The target is a DciA family protein from Streptomycetaceae, possibly a single domain of it.

Target sequence: MSLRTPEWFAPLDRWWLPAVGQDLARNVTPLGLDGQDRLHLTCSTRVWQIQTRLLEQPLTTRVNRCTPQTVAGIVAHVAGQR

Starting nanobody, numbered sequentially along the chain: QVQLVESGGGLVQAGGSLRLSCAASGLTFSDYKMGWFRQAPGKEREFVAAIMVSGITFYADSVKGRFTISRDNSKNTQYLQMNSLKPEDTAVYYCAASGPGRGLRPGKVQYWGQGTQVTVSS

Computed backbone of the complex, before any changes:
Amino acid sequence: MSLRTPEWFAPLDRWWLPAVGQDLARNVTPLGLDGQDRLHLTCSTRVWQIQTRLLEQPLTTRVNRCTPQTVAGIVAHVAGQR
Amino acid sequence: QVQLVESGGGLVQAGGSLRLSCAASGLTFSDYKMGWFRQAPGKEREFVAAIMVSGITFYADSVKGRFTISRDNSKNTQYLQMNSLKPEDTAVYYCAASGPGRGLRPGKVQYWGQGTQVTVSS
Repeated sequence: MSLRTPEWFAPLDRWWLPAVGQDLARNVTPLGLDGQDRLHLTCSTRVWQIQTRLLEQPLTTRVNRCTPQTVAGIVAHVAGQR
Repeated sequence: QVQLVESGGGLVQAGGSLRLSCAASGLTFSDYKMGWFRQAPGKEREFVAAIMVSGITFYADSVKGRFTISRDNSKNTQYLQMNSLKPEDTAVYYCAASGPGRGLRPGKVQYWGQGTQVTVSS
């Protein structure tokens, strides 16, 4: 799967940090968008992966208030895993 | 019905400034992503600037440092301050608005204004 980073994607501090707050942003990092416009995230631990998945709807809503393109959802990965 | 009306376009010398306004009726701007696009003759409509519901702003690289988007929710109006204008900025400028679940790509924009002409002479 190839991920795309649109022009608004960097720097993450512009939209990601305001959307999700410091605690989540320290542990969960956006990687890019897939072909279905889902936002792929890398999580520092499995606990953060589980929490991020449980919060998919509120996170998607918060992100979409801060970005010029809407994301359709999230896909959470654990760092160092494929 | 929702209407977006641009104003403030005109003819200006290179290096000059213009302030575009976009007033809305039938919607409350504080709930919408707002933006500006432009289209020069023979070219596709291109992104210029946007302000999100959160207040976060985005700019095309070609206008960063020269243009500033803002909004006044009490007046239901957004603004584009254009400084240090160049002949390359000559285009019809369009106001755009999209609700919280919609994007600001041209094909996803929910409402467009009629456009206002900006012409920058050398």

Nothing here is measured in the lab: all structures and effects on binding are computational predictions.

## Mutant 1: F58E

F58, in the binder's CDR2, packs against W8 and P68 of the target. F58E scores below the starting design, which remains the incumbent. The mutant has no reliably modelled pose, but a charged carboxylate is probably a poor partner for the nonpolar rings of tryptophan and proline.

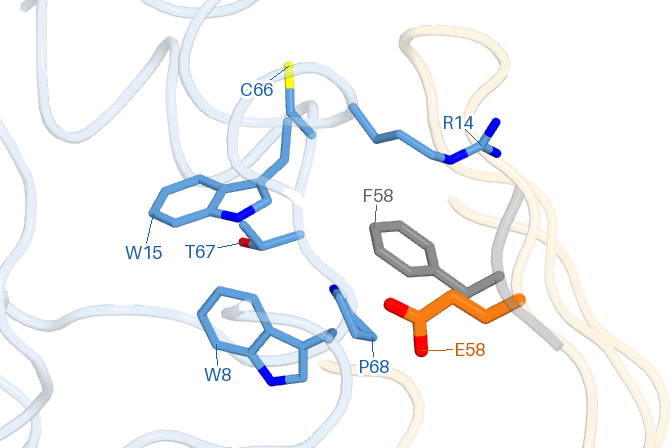
F58E near target W8, R14 and P68, with the old side chain in gray, the new one in orange and target residues in blue. In every panel, a dashed line is a polar contact in that particular model; the text counts only contacts that most of the models share.

## Mutant 2: S54R

Also in CDR2, S54 hydrogen bonds to the backbone of target R65, partly through its own backbone. S54R scores level with the incumbent and is not kept. The arginine bonds to the backbone of target P18 instead, so one polar attachment may simply be standing in for another.

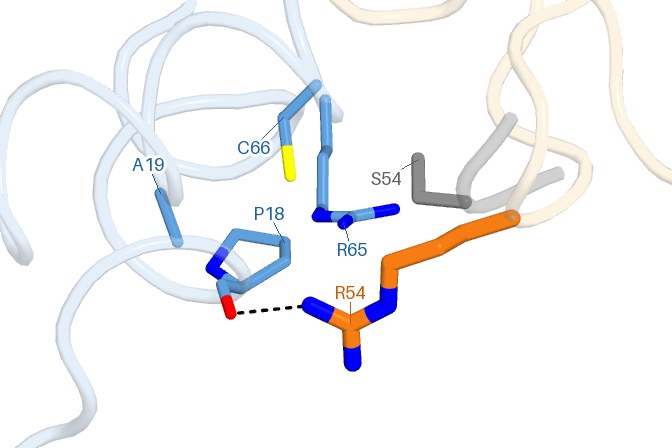
S54R with target P18, A19, R65 and C66.

## Mutant 3: F58Y

F58Y adds a hydroxyl to the ring that rests on target W8 and P68. It is expected to enhance affinity greatly and becomes the incumbent.

Tyrosine keeps that packing, adds target R14 and hydrogen bonds to the backbone of target C66, although binder T57 loses its backbone bond to R14. The likely advantage is that the ring still covers the nonpolar surface while the hydroxyl satisfies a polar backbone group beside it.

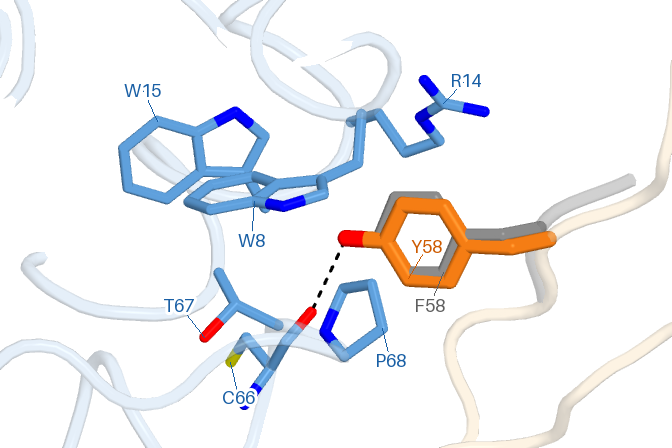
F58Y with target W8, R14, C66 and P68.

## Mutant 4: L104S

In CDR3, L104 forms a backbone-to-backbone hydrogen bond with target P68. The L104S mutant is a much poorer predicted binder and is dropped.

Serine makes no lasting contact, and binder R105 loses a hydrogen bond to target Q69, while the T57 bond to target R14 returns. Since serine has the same backbone groups, the leucine side chain may be what holds this loop in position.

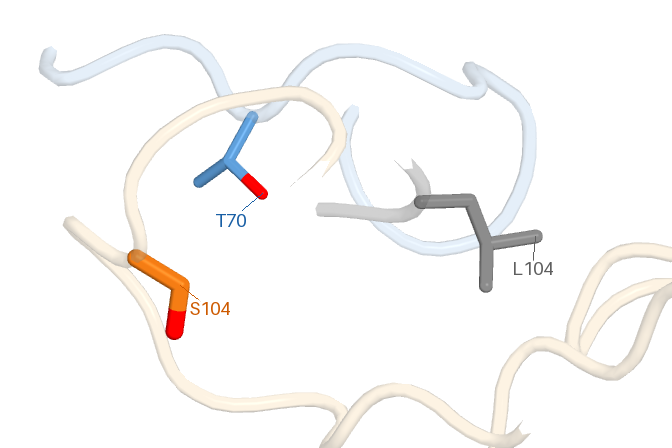
L104S near target T70, with the old binder laid onto the new pose.

## Mutant 5: I56R

I56, in CDR2, nestles among R14, W15, P18 and C66, all in target helices. I56R scores far below the incumbent, and its placement on the target is uncertain. A long, positive side chain plausibly fits badly on a largely nonpolar patch bordered by the target's own arginine.

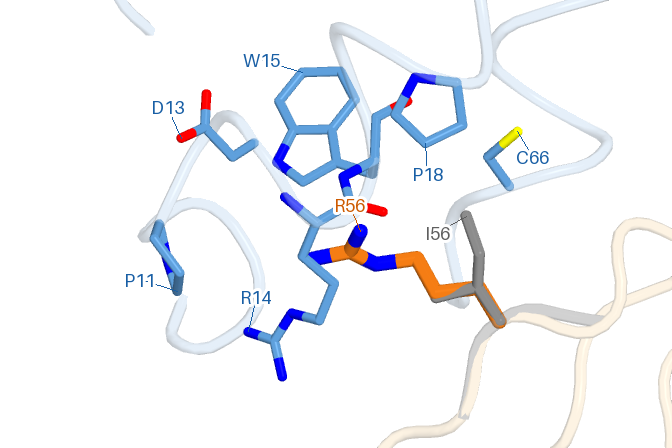
I56R laid onto the earlier design's pose, near target R14, W15, P18 and C66.

## Mutant 6: I56L

I56L swaps the isoleucine on that same patch for its isomer. The substitution is expected to reduce affinity, so isoleucine stays.

Leucine still reaches target W15 and C66 but loses R14 and P18, and a new backbone hydrogen bond from binder G103 to target T70 does not make up the difference. With size and hydrophobicity matched, the likely issue is shape: leucine branches one carbon farther from the backbone.

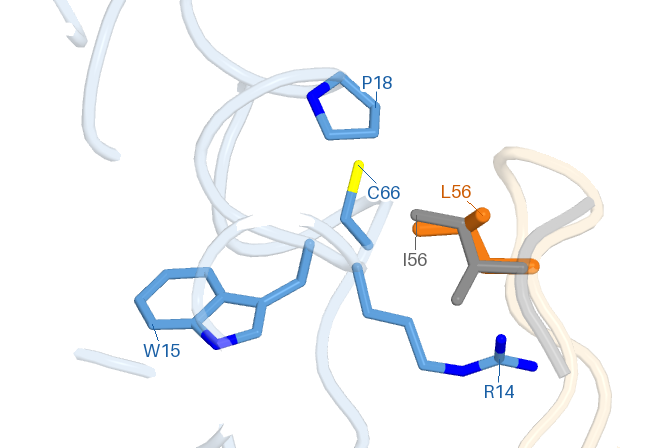
I56L with target R14, W15, P18 and C66.

## Mutant 7: G103I

G103, in CDR3, only grazes target P68 and T70. With G103I the design scores well below the incumbent and is set aside. No dependable pose emerges to show why. There may be no room for a branched side chain, or the loop may need a backbone conformation that glycine adopts easily.

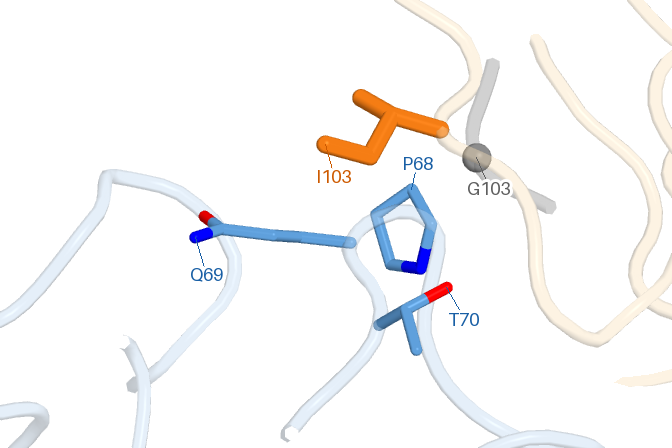
G103I with target P68, Q69 and T70.

## Mutant 8: I56F

I56F puts an aromatic ring where isoleucine meets target R14, W15, P18 and C66. Predicted affinity falls sharply, and the incumbent stands. The binding geometry is left unresolved, but together with leucine this suggests that hydrophobicity is not enough. A broad, rigid ring may not fit.

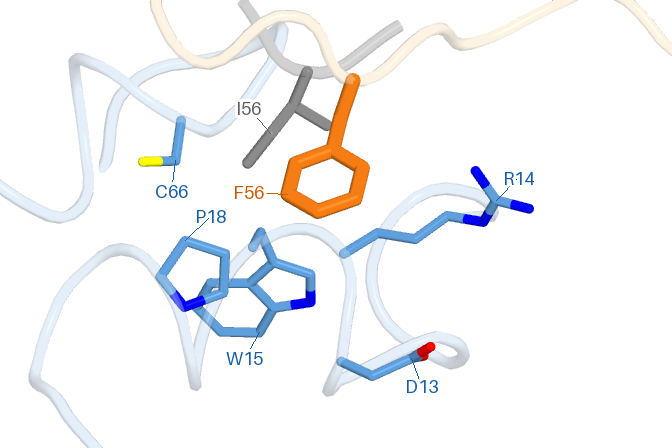
I56F with target R14, W15, P18 and C66.

## Mutant 9: V53Q

V53, in CDR2, lies against target R65 and shares a backbone-to-backbone hydrogen bond with it. V53Q is a better predicted binder and takes over as the incumbent, carrying F58Y with it.

Glutamine makes the same contacts, and binder R105 loses its hydrogen bond to target Q69, so the contacts do not explain the gain. A polar side chain may just be more comfortable beside an arginine.

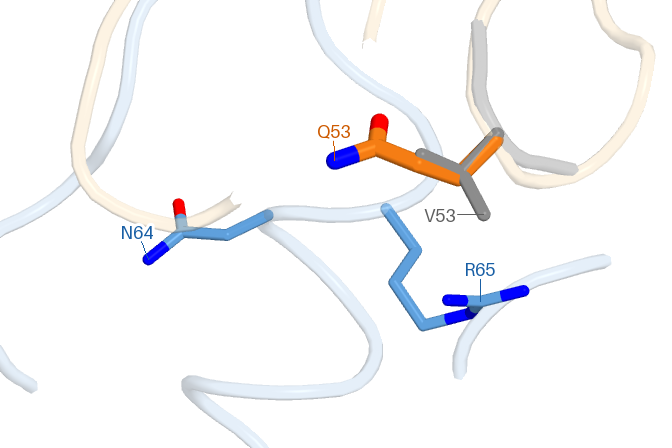
V53Q with target N64 and R65.

## Mutant 10: I56S

I56S places a small polar residue where isoleucine packs on target R14, W15, P18 and C66. It is expected to reduce affinity substantially and is discarded. Serine hydrogen bonds to the backbone of R14 but gives up the packing, apparently a poor trade on this patch.

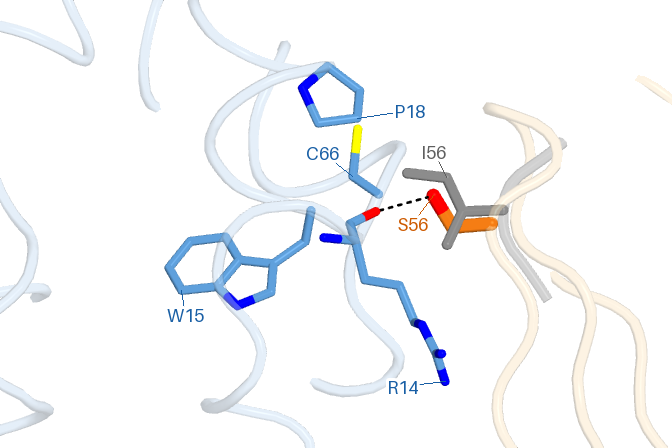
I56S with target R14, W15, P18 and C66.

## Mutant 11: R105L

In the incumbent, R105 of CDR3 only brushes target Q69. R105L leaves predicted affinity essentially unchanged, and arginine is retained. Leucine does pack on Q69, but covering this polar loop residue seems to be worth little.

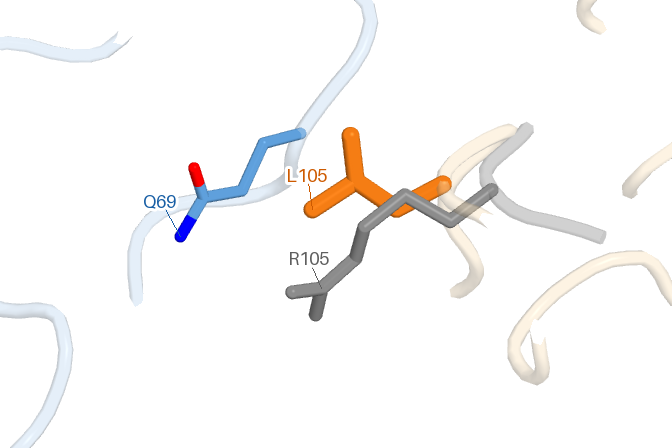
R105L beside target Q69.

## Mutant 12: P100E

P100 is a CDR3 residue with no persistent target contact. P100E scores about the same as the incumbent and is not adopted. Glutamate also stays clear of the target, which probably explains why the added charge is tolerated.

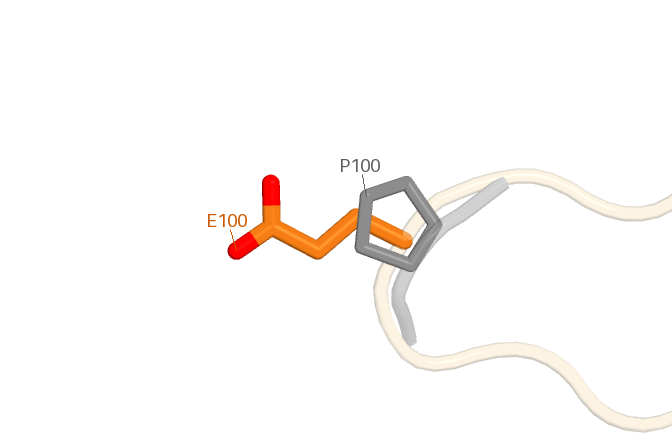
P100E, with no target residue close enough to be drawn.

## Mutant 13: M52V

M52, in CDR2, packs along target C66, T67 and P68, where a helix gives way to a loop. M52V scores above the incumbent and replaces it.

Valine touches the same residues, and hydrogen bonds appear elsewhere: from the backbone of binder S30 to target R65, and from that of binder L104 to target Q69. Binder R105 also comes near target R4, a like charge. The shorter, less flexible valine may let the neighboring loops settle closer to the target.

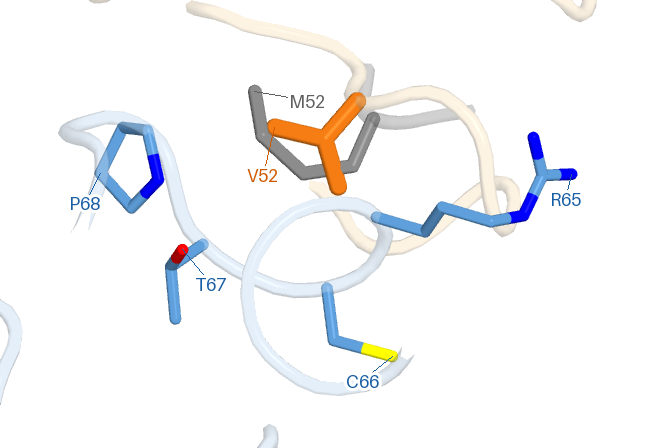
M52V with target R65, C66, T67 and P68.

## Mutant 14: K33N

From CDR1, K33 hydrogen bonds to the backbone of target N64 and T67 and packs on P68. K33N is a far poorer predicted binder, so lysine stays.

Asparagine makes only glancing contact with T67. Backbone bonds also vanish from binder S30 and Q53 to target R65, and from binder L104 to target Q69. Lysine's long reach and positive tip probably suit the carbonyls at the end of this helix, steadying the interface around it.

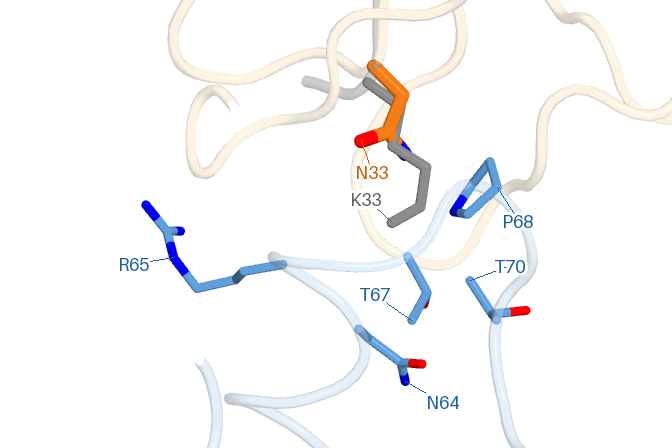
K33N with target N64, R65, T67 and P68.

## Mutant 15: I56G

I56G removes the side chain that now packs on target R14, P18 and C66. The mutant scores below the incumbent and is not carried forward.

Glycine has no stable contact, and binder Y58 loses its packing on target T67, though binder T57 regains its backbone bond to R14. Lost packing is the likely cost. The drop is milder than with serine, which the contacts do not explain, and the two are tested in different incumbents.

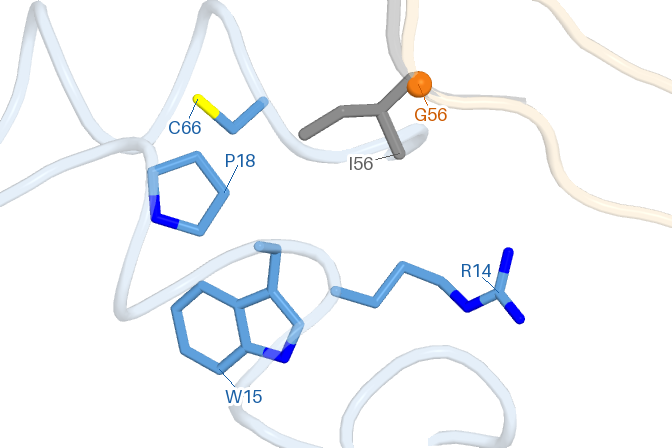
I56G with target R14, W15, P18 and C66.

## Mutant 16: R105G

R105 now packs on target Q69, bonds to it through its backbone and sits near the positive target R4. R105G is expected to have little effect on affinity, and the incumbent is unchanged.

Glycine only skims target P68 and Q69, and the backbone bonds from binder S30 to target R65 and from binder L104 to Q69 disappear. Relief of charge repulsion might offset these losses. Since leucine is also neutral here, the side chain may simply matter little.

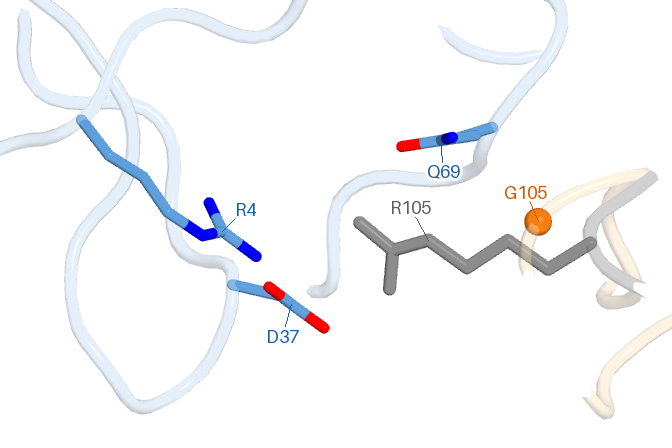
R105G with target R4, D37 and Q69.

## What this target wants

The best design is M52V/V53Q/F58Y, a far better predicted binder than the starting nanobody, with a confidently modelled interface.

Final sequence: QVQLVESGGGLVQAGGSLRLSCAASGLTFSDYKMGWFRQAPGKEREFVAAIVQSGITYYADSVKGRFTISRDNSKNTQYLQMNSLKPEDTAVYYCAASGPGRGLRPGKVQYWGQGTQVTVSS

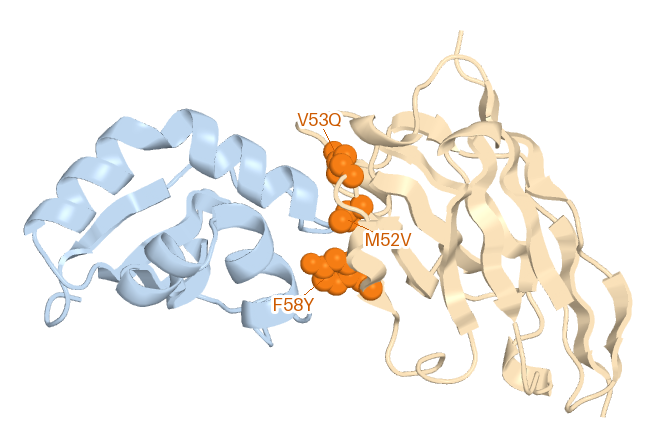
The final complex, with the target in pale blue, the binder in pale orange and side chains that differ from the start as orange spheres.

The predictions favor a binder that hydrogen bonds to the target's backbone from N64 to P68 and covers the nonpolar surface beside it. CDR2 does much of the work. Tyrosine at binder position 58 gives the largest predicted gain, pairing a ring for target W8 and P68 with a bond to C66. Position 56 calls for isoleucine against target R14, P18 and C66, while compact valine is preferred to methionine at 52, and glutamine to valine at 53.

In the other binder loops, the predictions favor keeping the long, positive K33 for the target's backbone, along with G103 and L104 near target P68. Binder positions 54, 100 and 105 tolerate the substitutions tried without benefiting. The changes to avoid are a negative charge at 58, a bulky residue at 103, short polar residues at 33 or 104, and any of the tested replacements for I56, even one as similar as leucine.